# Side-chain changes in a minibinder against a DsbD N-terminal domain

The binder covered a surface of loops and short stretches of strand, where hydrophobic side chains lay among acidic ones. The target was an alphaproteobacterial protein containing the N-terminal domain of the thiol:disulfide interchange protein DsbD.

Target sequence: MKITETIKKTTFIWAVVAVMTPVIMLENLQAENLSSRWIIDQYTKSRLFVGGYDAQKQLLRLGWQVNLKAGWKTYWRSPGDAGLPPRWTWGDNRNIRHIAVSWPEPKLLNIFDMDTYIYDHQVILPIDVAVGDMDKPTFIALDLEYMICEDICIPKEGRYHLEIPAFQDIEVSLFQKALLDRYTGLVPVRISGEETMVKLDVTRKNTLLIQLSENIVNVENIIIEGPEGAMFGQAVAEGKNQFSVPYNAPQPLEGVTLTLTLLGGAGEMEVIVQP

Starting 77-residue binder: MFEATIREEGDDFTFEATLFYRRLSDDTVEIVRAEATFRRKDGTVRVLVVFMQRRIPAEDLPAFFEALAARIARYLR

All structures and changes in binding were predicted, not measured. Each design was compared with the baseline, the best design up to that point.

## Strand 4 and its surroundings

Making F51T in the starting binder lowered predicted binding. Like phenylalanine, threonine touched target L84, M147 and C153 and formed a backbone hydrogen bond with target G83. Binder V47, Q53 and Y75 lost packing contacts, although L48 gained one. The smaller side chain probably filled this hydrophobic site less well.

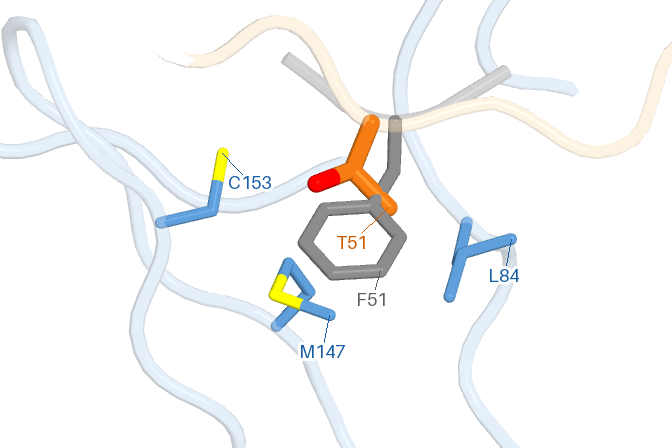
F51T beside target L84, M147 and C153, with the old side chain gray, the new one orange and target residues blue. These views use one predicted model apiece and draw its polar contacts as dashes; the text follows the consensus of the predictions, so the two can differ.

Computed binding for F51Y was essentially unaltered. Tyrosine preserved the phenylalanine's contacts and also reached target W14, suggesting that either aromatic ring suited the site. The starting binder remained the baseline.

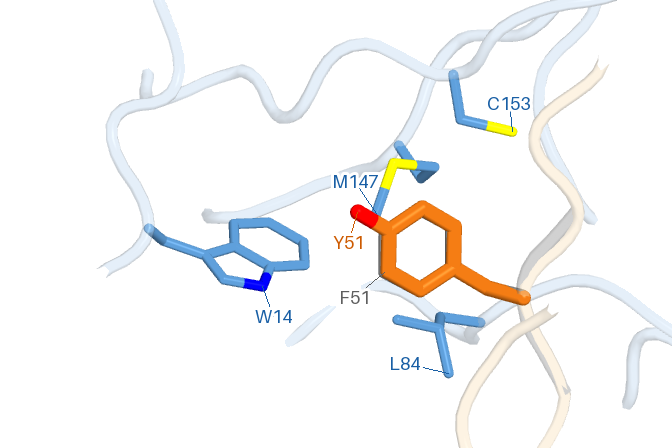
F51Y with target W14, L84, M147 and C153, the old binder superposed on the new pose.

The V49Y/R54Q/Y75T variant was predicted to bind far more weakly and could not be placed reliably on the target. In the baseline, V49 had touched target I152 and paired its backbone with D151, R54 had formed a salt bridge with target D81, and Y75 had rested against target I111, F112 and D151, hydrogen bonding to the last. Any of the changes could have been responsible.

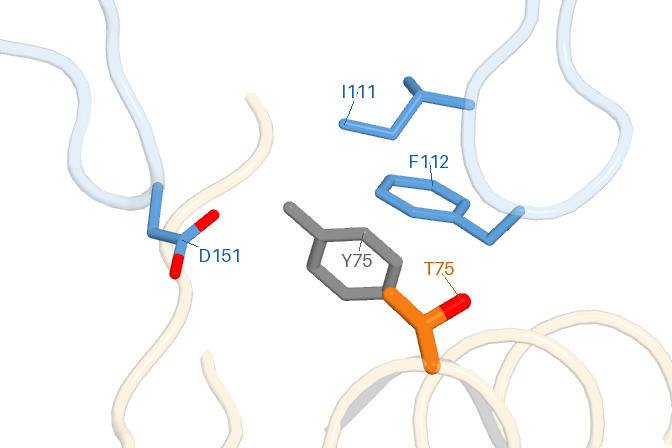
Y75T with target I111, F112 and D151, the variant superposed on the earlier pose.

The V47I variant bound about as strongly as the baseline in the model and was not retained. Both side chains touched target I152, and the extra carbon found no new partner.

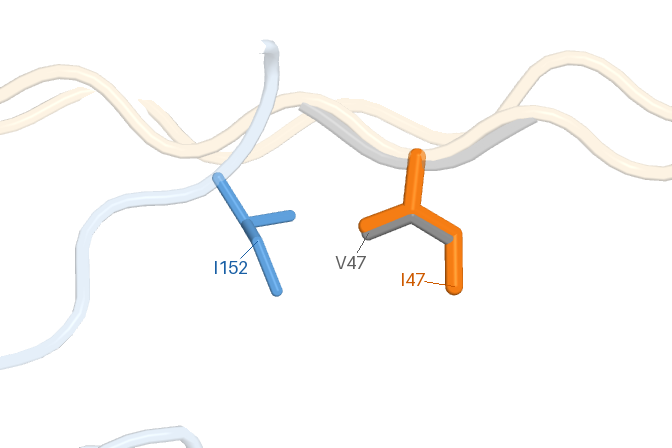
V47I beside target I152, the old binder superposed on the new pose.

With V49Q in place, predicted binding rose. Glutamine kept the backbone pairing with target D151 and the contact with I152, and added a hydrogen bond to the backbone of target C153. Valine's side chain cannot form such a bond, which plausibly explained the gain despite some lost packing by binder Y75. This design became the baseline.

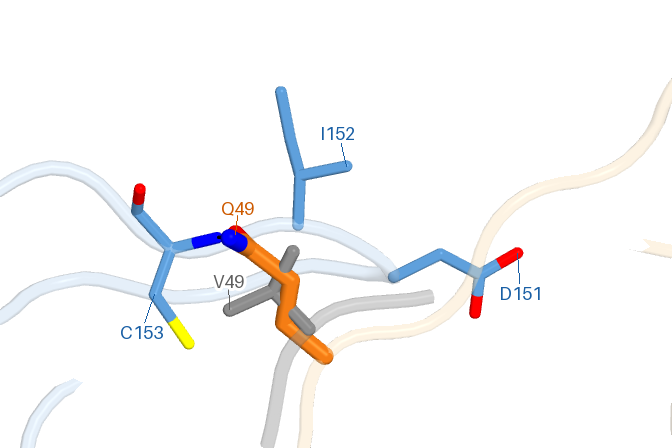
V49Q with target D151, I152 and C153.

## Strand 1 and the central contacts

E8T registered an increase in predicted affinity and was carried forward. Neither residue at this strand 1 position made steady contact with the target. Binder Y75 regained its contact with target I111, but any effect of the change was presumably indirect.

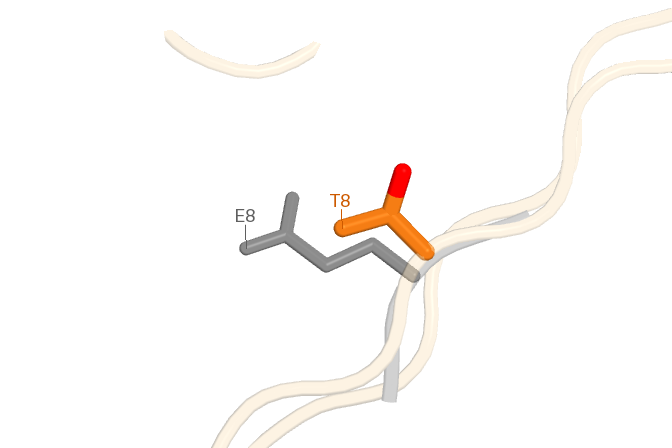
E8T, with no target residue near enough to draw.

Introducing V50I/F51Y raised predicted binding, and both changes joined the baseline. Valine had touched target F112 and M114, whereas isoleucine touched only F112; tyrosine kept the contacts of F51. Elsewhere, binder R55 gained packing against target G229, and Y75 against D151. F51Y had been neutral in the starting binder, hinting at a role for isoleucine or the pairing, but V50I was never tested alone.

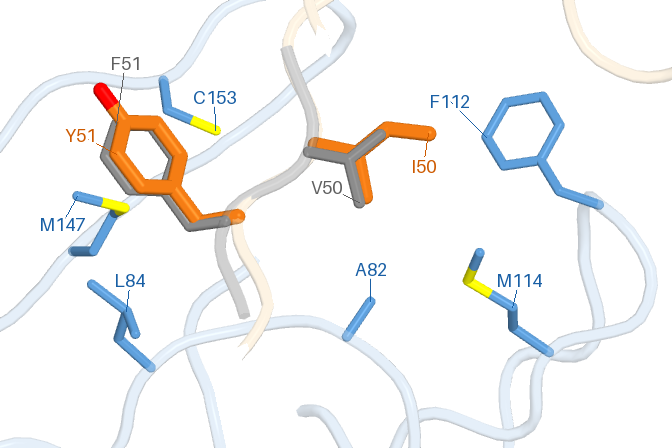
V50I/F51Y with target A82, L84, F112, M114, M147 and C153.

## Residues near the target's aspartates

For L48E/R71S, the calculation gave much weaker binding. L48 had lain against target F112 and D151; glutamate still touched F112 but brought a negative charge close to D151, and binder R46 lost its salt bridge to that aspartate. On the helix, serine contacted target F112 but lacked arginine's salt bridge to D113, which binder R74 took over. Charge repulsion was a likely contributor, though the changes were not separated.

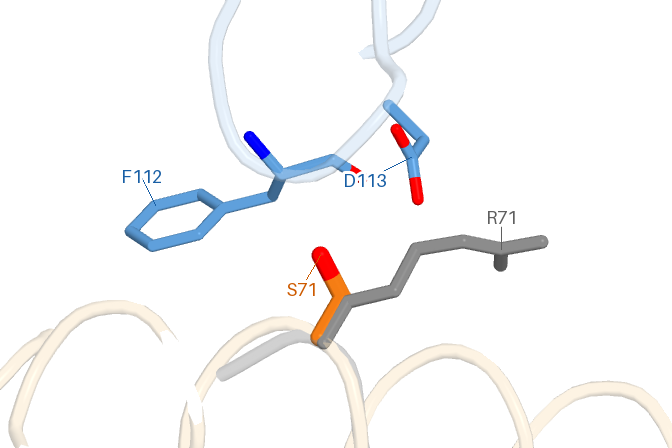
R71S with target F112 and D113, the old binder superposed on the new pose.

Overall, the E9V/V47R/A67P variant was predicted to bind more strongly, and it became the baseline. Positions 9 and 67 made no steady target contact before or after. Arginine at 47 only grazed target D151 and I152, where valine had rested against I152. Binder R54 gained packing against target D81, while R55 lost it against G229. The net charge became more positive, which might suit this acidic surface, but the contacts offered no clear explanation.

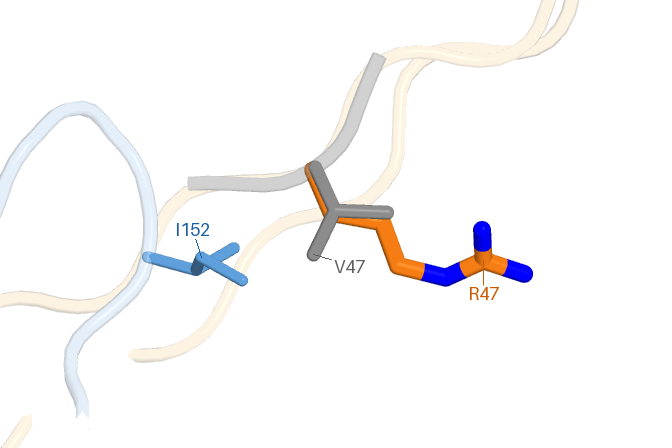
V47R beside target I152.

## The hydrophobic patch at target F112 and M114

The I72A variant was modelled as binding less strongly than the baseline. Isoleucine had reached from the helix to target F112, while alanine made no steady contact. Binder M52 also lost target A82, and R54 lost its salt bridge to target D81, suggesting that removing hydrophobic bulk unsettled more distant parts of the interface.

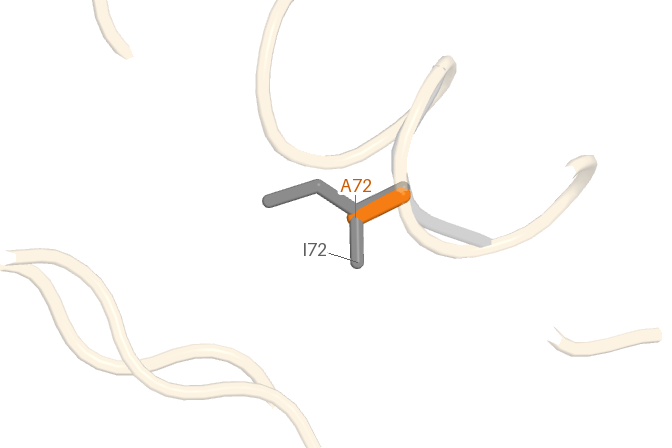
I72A, the old binder superposed on the new pose, with no target residue near enough to draw.

With L48M, predicted binding stayed level and the baseline was kept. Methionine, also uncharged and hydrophobic, touched target F112 and D151 as leucine had. Contact with target M114 passed from binder L68 to I50.

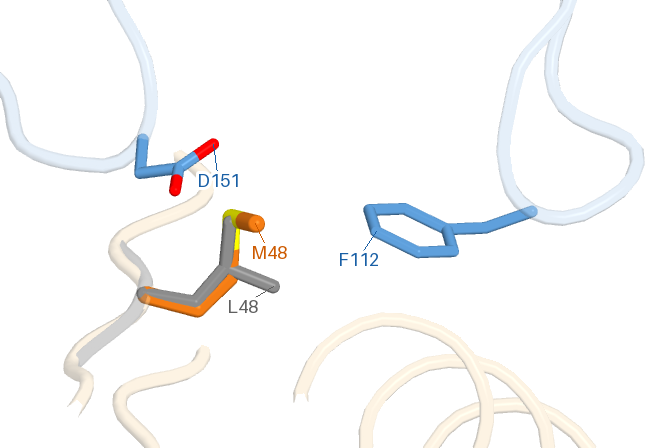
L48M with target F112 and D151.

## Strand 5 and the helix

R55L registered no appreciable change in predicted affinity and was not adopted. Leucine gave up arginine's packing and salt bridge with target E228 and touched G229 instead. That salt bridge therefore appeared dispensable, or the new contact compensated for it.

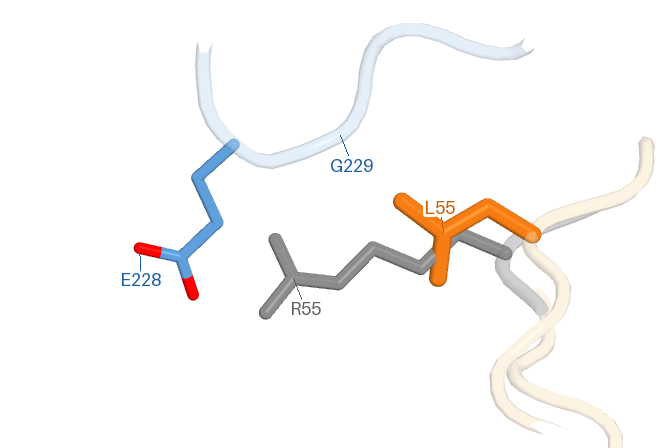
R55L with target E228 and G229.

Making R55K/F64L/Y75N sharply reduced predicted binding. Lysine kept the salt bridge to target E228 but not the packing, and position 64 went from brushing target M114 to no steady contact. Asparagine at 75 touched only target F112, losing tyrosine's contacts with I111 and D151, including the hydrogen bond. Binder R54 also parted from target D81. Loss of the tyrosine was a plausible cause, but it was not isolated.

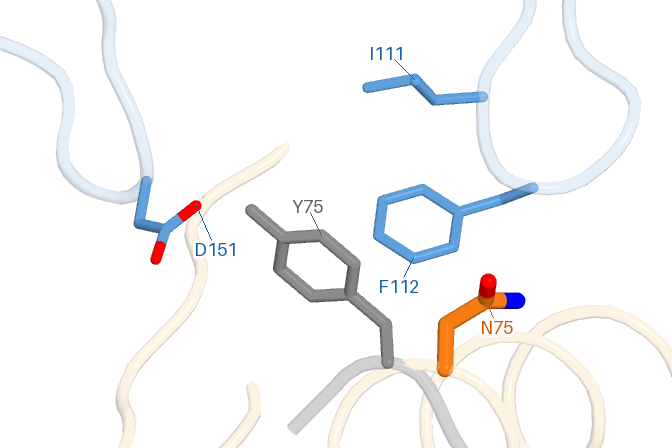
Y75N with target I111, F112 and D151.

Computed binding for L68I was weaker. Leucine had touched target M114, whereas isoleucine made no steady target contact. The two are equal in size, so branching nearer the backbone probably left isoleucine short of the target.

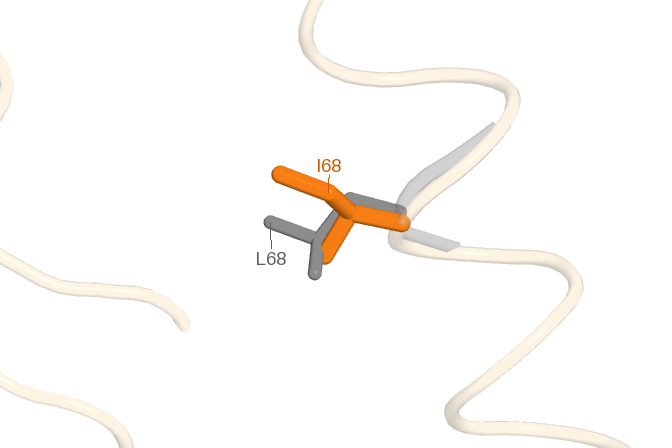
L68I, the old binder superposed on the new pose, with no target residue near enough to draw.

## What the target favors

The best design carried E8T/E9V/V47R/V49Q/V50I/F51Y/A67P. It was predicted to bind far more strongly than the starting binder, with a confidently modelled interface.

Final sequence: MFEATIRTVGDDFTFEATLFYRRLSDDTVEIVRAEATFRRKDGTVRRLQIYMQRRIPAEDLPAFFEPLAARIARYLR

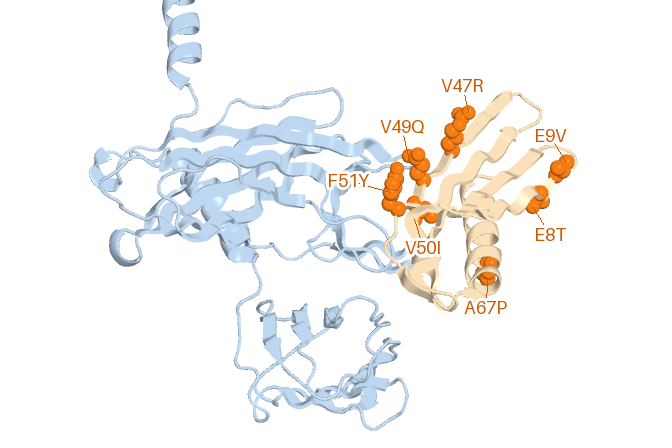
The final complex, with the target pale blue, the binder pale orange and side chains that differ from the start as orange spheres.

The predictions favored a binder strand that hydrogen bonded through its backbone to target G83 and D151. Along it, they favored glutamine at 49, reaching the backbone of target C153, and an aromatic ring at 51 against target L84, M147 and C153. Target F112 and M114 were best covered by hydrophobic side chains: leucine or methionine at 48, isoleucine at 50 and 72, and leucine at 68.

The best design also kept Y75 against target I111, F112 and D151, with R46, R54 and R71 facing target D151, D81 and D113, respectively, although none was tested alone. Positions 47 and 55 were more tolerant. The predictions argued against small side chains at 51 or 72 and isoleucine at 68. Less directly, because the evidence came from combined changes, they argued against a small polar residue at 75 and a negative charge beside target D151.